# Changing a nanobody against a tRNA-binding domain-containing protein

The target was a tRNA-binding domain-containing protein from Actinomycetota, possibly a single domain of it.

Target sequence: MGVQESPGRLPDVAPADFARLDLRVGRIVEVRDFPTARRPAWRLTIDFGPTIGALTTSAQVTNYPRAELLGRLAIAAINLGVRQIGPVRSECLVLGAVDPDGVVTLLEVPEGTAIGLRIA

Starting nanobody, numbered sequentially: QVKLQQSGGGLVQPGGSLRLSCAASESISEFNAVGWYRQAPGNQRELVATIYRSGRIKYADSVKGRFTISRDNAKNTVYLQMNNLEPGDTAVYYCNLELRIGTDSSEDYWGQGTQVTVSS

Computed backbone of the complex, before any changes:
């Protein structure tokens, strides 16, 4: 099947626009069920260090078992504002690659990377 | 903002057929999934059929072999062919476009709904 796997290039933005995103390394410290989610999802608590603290969110990453997520380093945007996703307050957005079936592969950093570091 | 206009539906005897159509005001190729949901009185809205960007199709177990989803990207239209209808298929049917916002959520665009009634 000649499937279009990648969407077309998005329009250019200014480098300053990218610099306004606050992307951080954090550690997933809690994974809770989200049974009321319309699409399968986990509720996550992510620790970004003492300056930022722990933030809550959800992510449609149930292709990862709970055990693989707990303690895992993650990359998330922390300055998109608080969004209400059903009963969940979404204080950050975990980053991942989304394939054409909607399956997420989480972004990674090597173990030992300090939490709270800014991604550039 | 994408607008969805549904057509088709109506009253049919058991064993009959109907074809639903849903025309979008914008290209449907940019959405992660396009599909059909239904809602009977007193029930939650449930998936009937969906086509992912990859071309993969998913059907609810209750409609497999009887319903066929298709799309025409040139016309920005999604179809649902419903054959061998049963009284249990009675519901309001909604077309849906899913735009993936991030790993935590999708934005859904819904048609206005069309009643399908299968009278015994």
């Amino acid at each position: 099947m000649g499937v279009q796997e990648s969407p077309g290039r998005l329009p250019d933005v200014a480098p300053a626009d990218f610099a306004r995103l606050d992307l951080r390394v954090g550690r997933i410290v809690e994974v809770r069920d989200f049974p009321t989610a319309r699409r399968p999802a986990w509720r996550l608590t992510i620790d970004f260090g003492p300056t930022i603290g722990a933030l809550t969110t959800s992510a449609q990453v149930t292709n990862y078992p709970r055990a693989e997520l707990l303690g895992r380093l993650a990359i998330a945007a922390i300055n998109l504002g608080v969004r209400q996703i059903g009963p969940v307050r979404s204080e950050c957005l975990v980053l991942g690659a989304v394939d054409p079936d909607g399956v997420v592969t989480l972004l990674e950093v090597p173990e030992g990377t300090a939490i709270g570091l800014r991604i550039a | 903002q994408v607008k969805l206009q549904q057509s088709g539906g109506g009253l049919v005897q058991p064993g009959g057929s109907l074809r639903l159509s849903c025309a979008a005001s914008e290209s449907i190729s940019e959405f992660n999934a396009v599909g059909w949901y239904r809602q009977a009185p007193g029930n939650q809205r449930e998936l009937v059929a969906t086509i992912y960007r990859s071309g993969r199709i998913k059907y609810a177990d209750s409609v497999k072999g009887r319903f066929t989803i298709s799309r025409d990207n040139a016309k920005n239209t999604v179809y649902l062919q419903m054959n061998n209808l049963e009284p249990g298929d009675t519901a309001v049917y909604y077309c849906n476009l899913e735009l993936r916002i991030g790993t935590d959520s999708s934005e859904d665009y819904w048609g206005q709904g069309t009643q399908v009634t299968v009278s015994s």

None of these binders was made or tested; all structures and binding effects are predictions.

## Trial 1: S to I at position 54, N to D at 96, R to D at 100

Evaluated together, I54, D96 and D100 were predicted to hurt binding. The variant could not be placed reliably, and the starting design remained the parent sequence. In CDR2, S54 had hydrogen-bonded to target D101, which an isoleucine side chain cannot do. In CDR3, N96 had only grazed the target, but R100 had lain against target V98 and bonded to the target's G102 backbone. Aspartate lacks arginine's reach and hydrogen-bond donors.

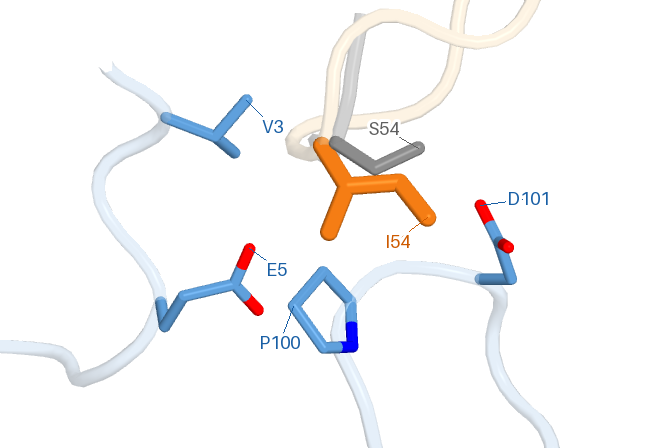
S to I at position 54, overlaid on the earlier pose near target P100 and D101, with the old side chain gray, the new one orange and target residues blue. The close-ups each come from a single predicted structure, whose polar contacts are dashed; the text follows the consensus of the predictions, so the two can differ.

## Trial 2: S to Q at position 105, S to Y at 106

The verdict on Q105 with Y106 was a probably better binder, and it became the parent sequence. Q105 kept serine's hydrogen bond to target R83 and traded contact with target I85 for R83 and L93. Where S106 had merely brushed target R39 and Q60, tyrosine rested against both and hydrogen-bonded to them. Longer polar side chains plausibly filled space that the CDR3 serines had left open.

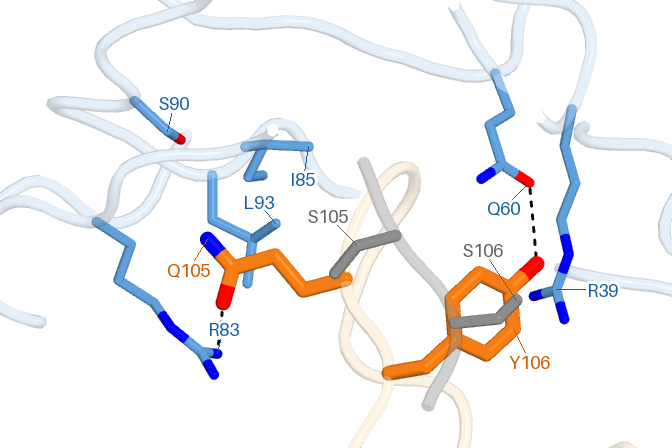
S to Q at position 105 and S to Y at 106, with target R39, Q60, R83 and L93.

## Trial 3: S to D at position 54, T to S at 103

According to the model, D54 with S103 likely diminished binding greatly. No dependable pose emerged, and the pair was dropped. Binder T103 had nestled among target A59, V94, L95 and V104, and serine lacks its methyl group. Aspartate at 54 may also have been repelled by target D101.

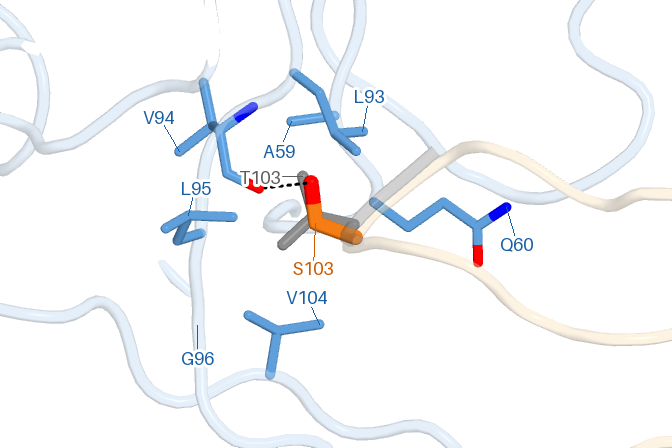
T to S at position 103, with target A59, V94, L95 and V104.

## Trial 4: N to G at position 32, G to V at 55

What G32 and V55 did to predicted binding, relative to the parent sequence, was reduce it. The placement was uncertain, and neither was kept. N32 in CDR1 had only skimmed target R39, and G55 in CDR2 had no lasting contact, so contacts did not explain the result. Adding or removing glycine may have altered the loops' shapes.

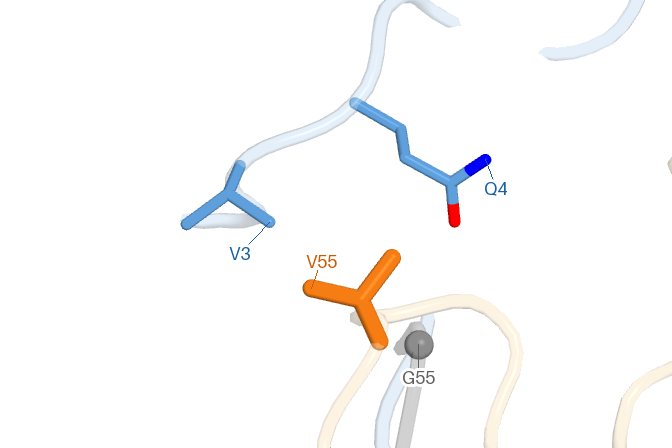
G to V at position 55, with target V3 and Q4.

## Trial 5: R to F at position 53, Q to E at 105

Given F53 and E105, the binder was expected to bind worse, so the parent sequence stood. R53 in CDR2 had bonded to the target's V98 backbone and leaned on target P100; phenylalanine met target P7 instead. Neighboring binder S54 also lost its backbone bond to target P100. These losses may have outweighed the new salt bridge from E105 to target R83.

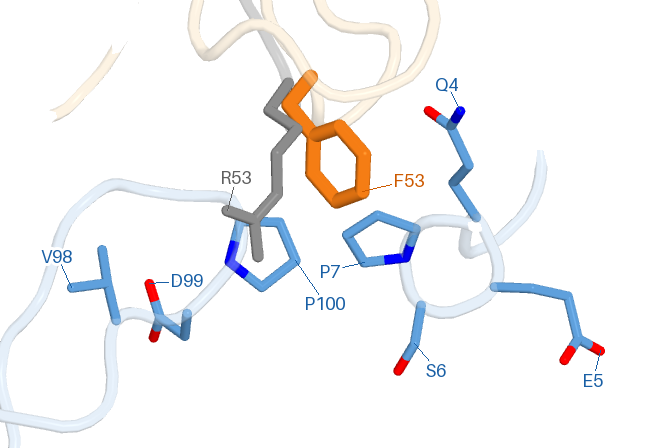
R to F at position 53, with target P7, V98 and P100.

## Trial 6: K to I at position 58, N to E at 96, D to Q at 108

Introducing I58, E96 and Q108 gave looser predicted binding, and the set was discarded. None of the original residues had held the target steadily, and afterward only Q108 grazed it, at R38. Binder S29 and R53 lost hydrogen bonds to the target backbone, suggesting an indirect effect.

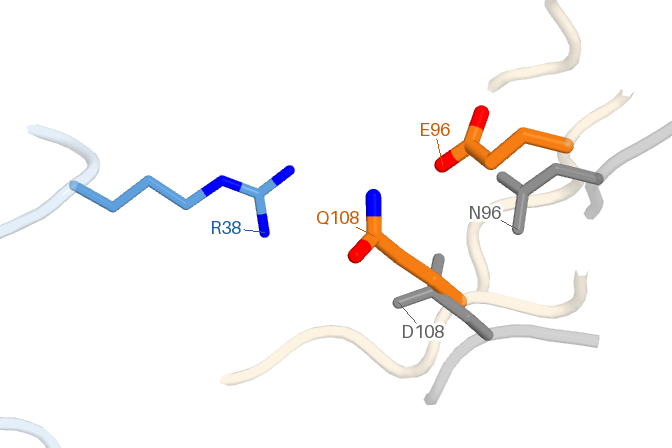
D to Q at position 108 and N to E at 96, with target R38.

## Trial 7: R to W at position 100, T to K at 103, D to M at 104

Evaluated together, W100, K103 and M104 were predicted to hurt binding badly. They yielded no trustworthy pose and were dropped. Binder R100 had hydrogen-bonded to target Q60 and G102, and D104 to target S58. Both gave way to largely nonpolar side chains, while lysine brought a long, charged one to T103's hydrophobic site. Any of these could have been responsible.

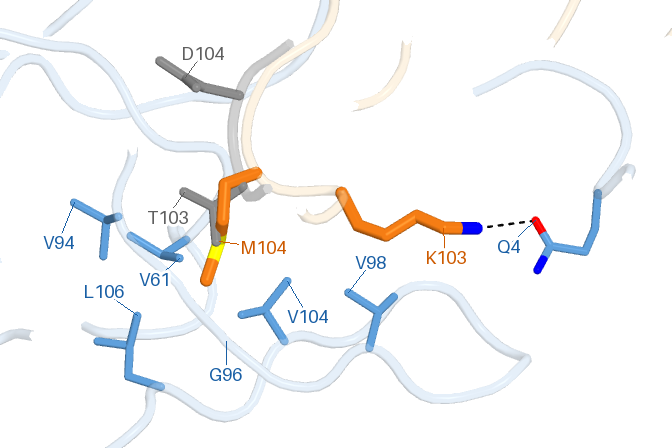
D to M at position 104 and T to K at 103, with target V94, V98 and V104.

## Trial 8: E to V at position 30, Q to E at 105

The verdict on V30 with E105 was a probably worse binder, leaving the parent sequence unchanged. In CDR1, valine kept glutamate's contact with target L10 but lost P7. E105 again formed a salt bridge with target R83, adding a hydrogen bond to target S90, while binder R53 let go of target V98 and P100. In both E105 variants, local gains came with losses in CDR2.

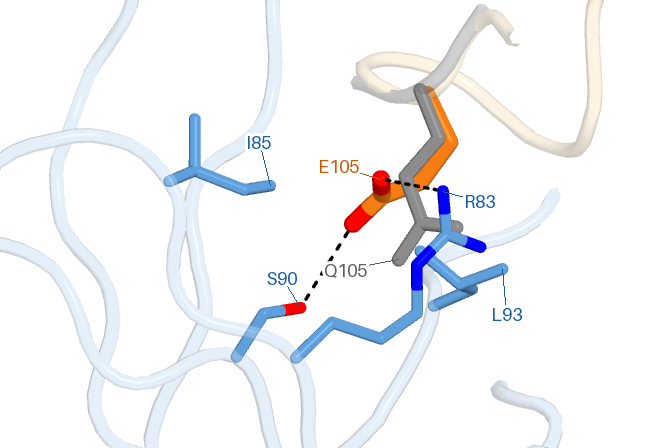
Q to E at position 105, with target R83, I85, S90 and L93.

## Trial 9: R to E at position 100, E to M at 107

According to the model, E100 with M107 likely diminished binding sharply. The complex was poorly defined, and both were abandoned. Glutamate could not donate R100's hydrogen bond to the target's G102 backbone, and methionine could not replace E107's salt bridge with target R83. Every replacement of R100 had fared poorly, though always alongside other changes.

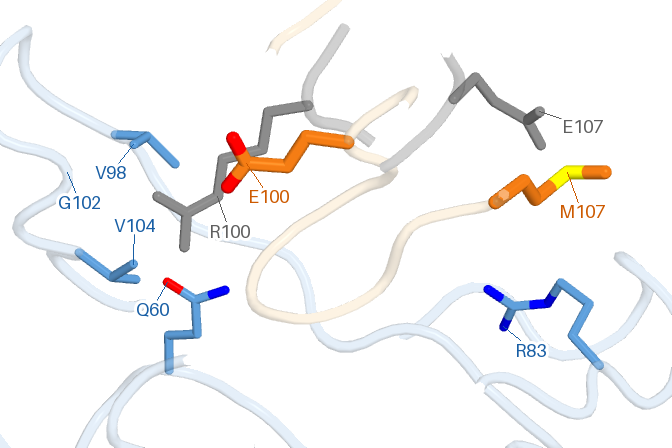
R to E at position 100 and E to M at 107, with target Q60, R83 and G102.

## Trial 10: L to K at position 99, G to L at 102, D to Q at 108

What K99, L102 and Q108 did to predicted binding was improve it greatly, making this variant the parent sequence. Binder G102 had only brushed the target, whereas leucine settled against target L93, a natural hydrophobic pairing. Position 99 had no steady contact before or after, and Q108 just grazed target R39.

The pose also shifted. Binder N32 gained hydrogen bonds to the backbone of target D99 and P100, while binder S29, E30 and R53 gave up earlier contacts. The gain could therefore have come from the rearrangement as well as the leucine.

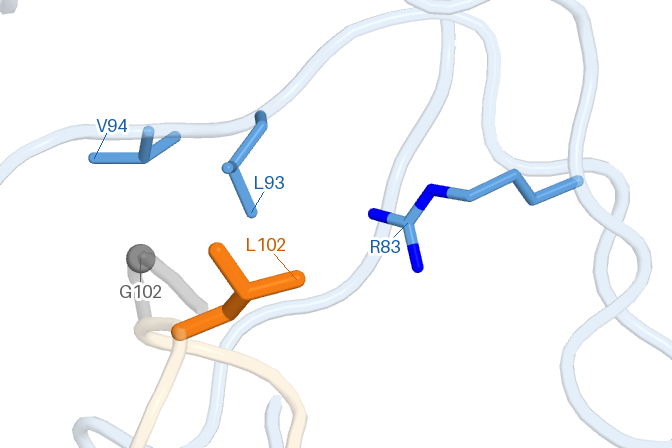
G to L at position 102, with target R83, L93 and V94.

## Trial 11: S to G at position 54, T to Q at 103

Given G54 and Q103, the binder was expected to bind worse, and neither was retained. Glycine exchanged S54's bonds to target D101 for a backbone bond to target P100. Q103 still bonded to the backbone of target Q60 and V94 but lost threonine's snug contact with target V94 and L95, suggesting a poorer fit. Binder N32 also lost its hold on target D99 and P100.

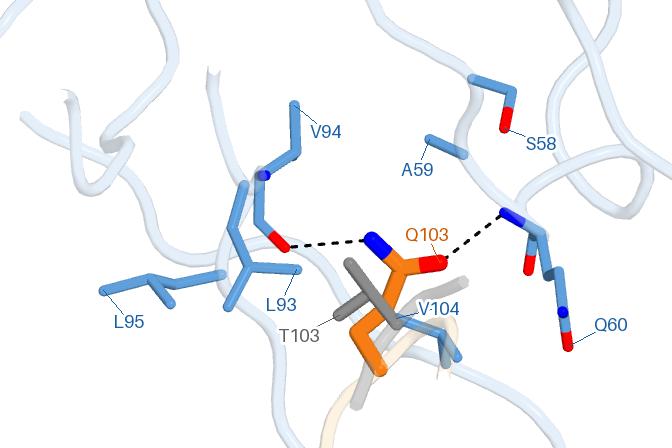
T to Q at position 103, with target Q60, V94, L95 and V104.

## Trial 12: R to S at position 53, R to L at 56

Introducing S53 and L56 gave much looser predicted binding, with no credible pose, so the parent sequence stayed. R53 had bonded to the target's E5 backbone and rested on target P100, while R56 had formed a salt bridge with target D101. Removing both positive charges probably left CDR2 poorly matched to this acidic patch.

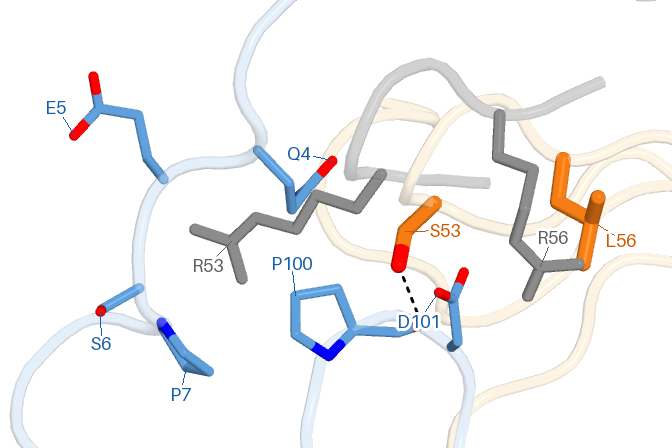
R to S at position 53 and R to L at 56, with target E5, P100 and D101.

## Trial 13: Y to H at position 52, L to Q at 102, Y to W at 106

Evaluated together, H52, Q102 and W106 were predicted to hurt binding and were set aside. They still touched target D101, L93 and R39, respectively, but polar glutamine was presumably a poorer partner for L93. Tryptophan swapped tyrosine's hydrogen bond to the target's G102 backbone for one to target Q60, and binder R53 lost its backbone bond to target D101.

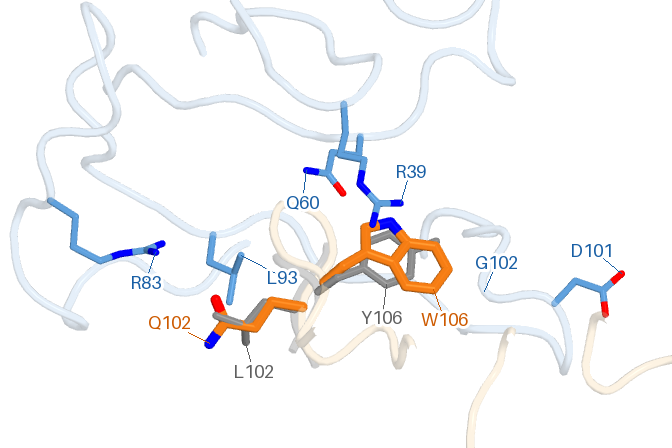
Y to W at position 106 and L to Q at 102, with target R39, Q60, L93 and G102.

## Trial 14: E to R at position 30, N to E at 96

The verdict on R30 with E96 was a probably better binder, and it became the parent sequence. Neither position had held a steady contact in the previous parent. Now E96 formed a salt bridge with target R39, and R30 lightly touched target E5, so both faced opposite charges. E96 had made no such bridge in trial 6, suggesting that it depended on the shifted pose or the accompanying changes.

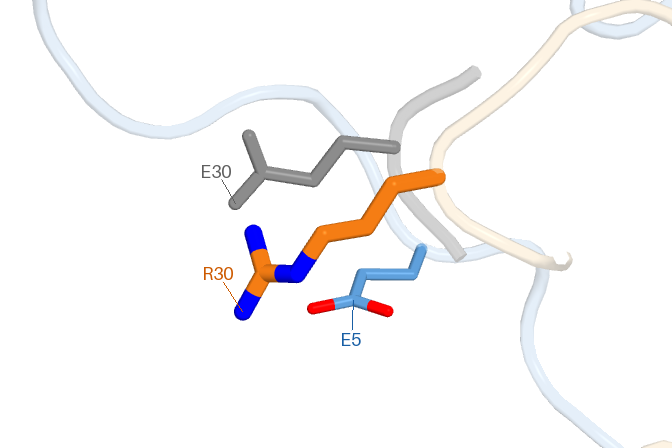
E to R at position 30, with target E5.

## Trial 15: N to T at position 32, T to Y at 103

According to the model, T32 with Y103 likely diminished binding severely. The variant found no reliable placement and was dropped. Binder N32 had bonded to the target's P100 backbone, perhaps beyond threonine's reach. Tyrosine was probably too bulky for T103's site among target V94, L95 and V104.

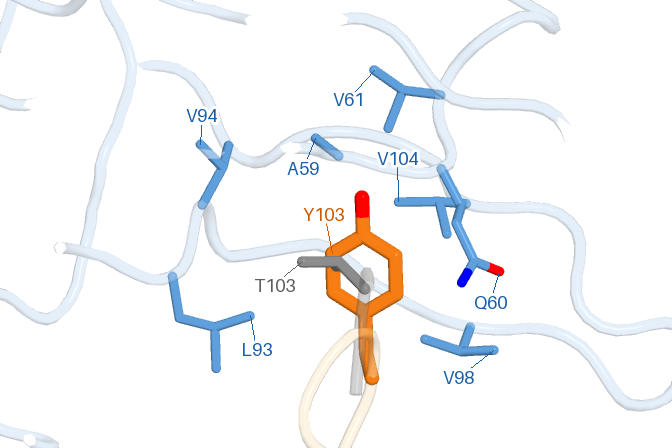
T to Y at position 103, with target Q60, V94 and V104.

## Trial 16: L to E at position 102, D to L at 104

What E102 and L104 did to predicted binding was reduce it greatly. The pose was unresolved, and the parent sequence was retained. The pair inverted the local chemistry: a charge replaced the leucine against target L93, and a leucine replaced the aspartate that had formed a salt bridge with target R83.

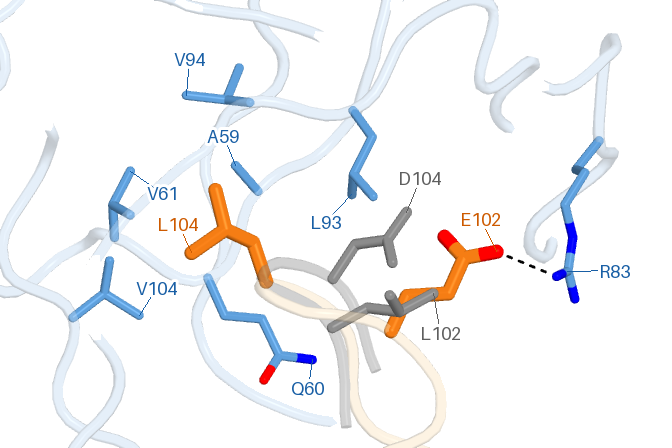
D to L at position 104 and L to E at 102, with target R83 and L93.

## The final design and the target's preferences

The best design came from trial 14 and carried the changes of trials 2, 10 and 14. It was predicted to bind far better than the start, with a confidently modelled interface.

Final sequence: QVKLQQSGGGLVQPGGSLRLSCAASESISRFNAVGWYRQAPGNQRELVATIYRSGRIKYADSVKGRFTISRDNAKNTVYLQMNNLEPGDTAVYYCELEKRILTDQYEQYWGQGTQVTVSS

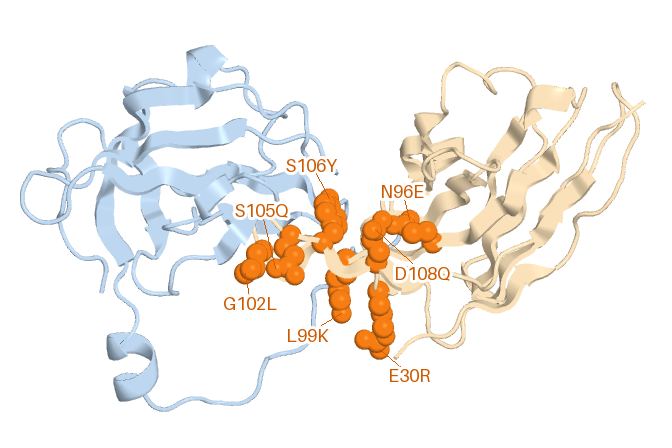
The final complex, with the target pale blue, the binder pale orange and side chains that differ from the start as orange spheres.

Because changes always came in groups, single-position preferences were inferred. In CDR3, the predictions favored compact T103 against target V94, L95 and V104, and hydrophobic L102 against target L93. Around these, they favored long, hydrogen-bonding R100 toward target Q60 and G102, and aromatic Y106 against target R39. Acidic side chains suited the target's arginines, with binder E96 and E98 at R39 and binder D104 at R83.

At the target's P100 and D101 loop, the predictions favored hydrogen-bonding N32 and S54, aromatic Y52, and positively charged R53 and R56 on the binder.

They disfavored variants that resized binder T103, replaced R100 or the CDR2 arginines, made position 102 polar or made position 104 hydrophobic. Nor was a new salt bridge enough by itself, as both variants with binder E105 showed when contacts elsewhere gave way.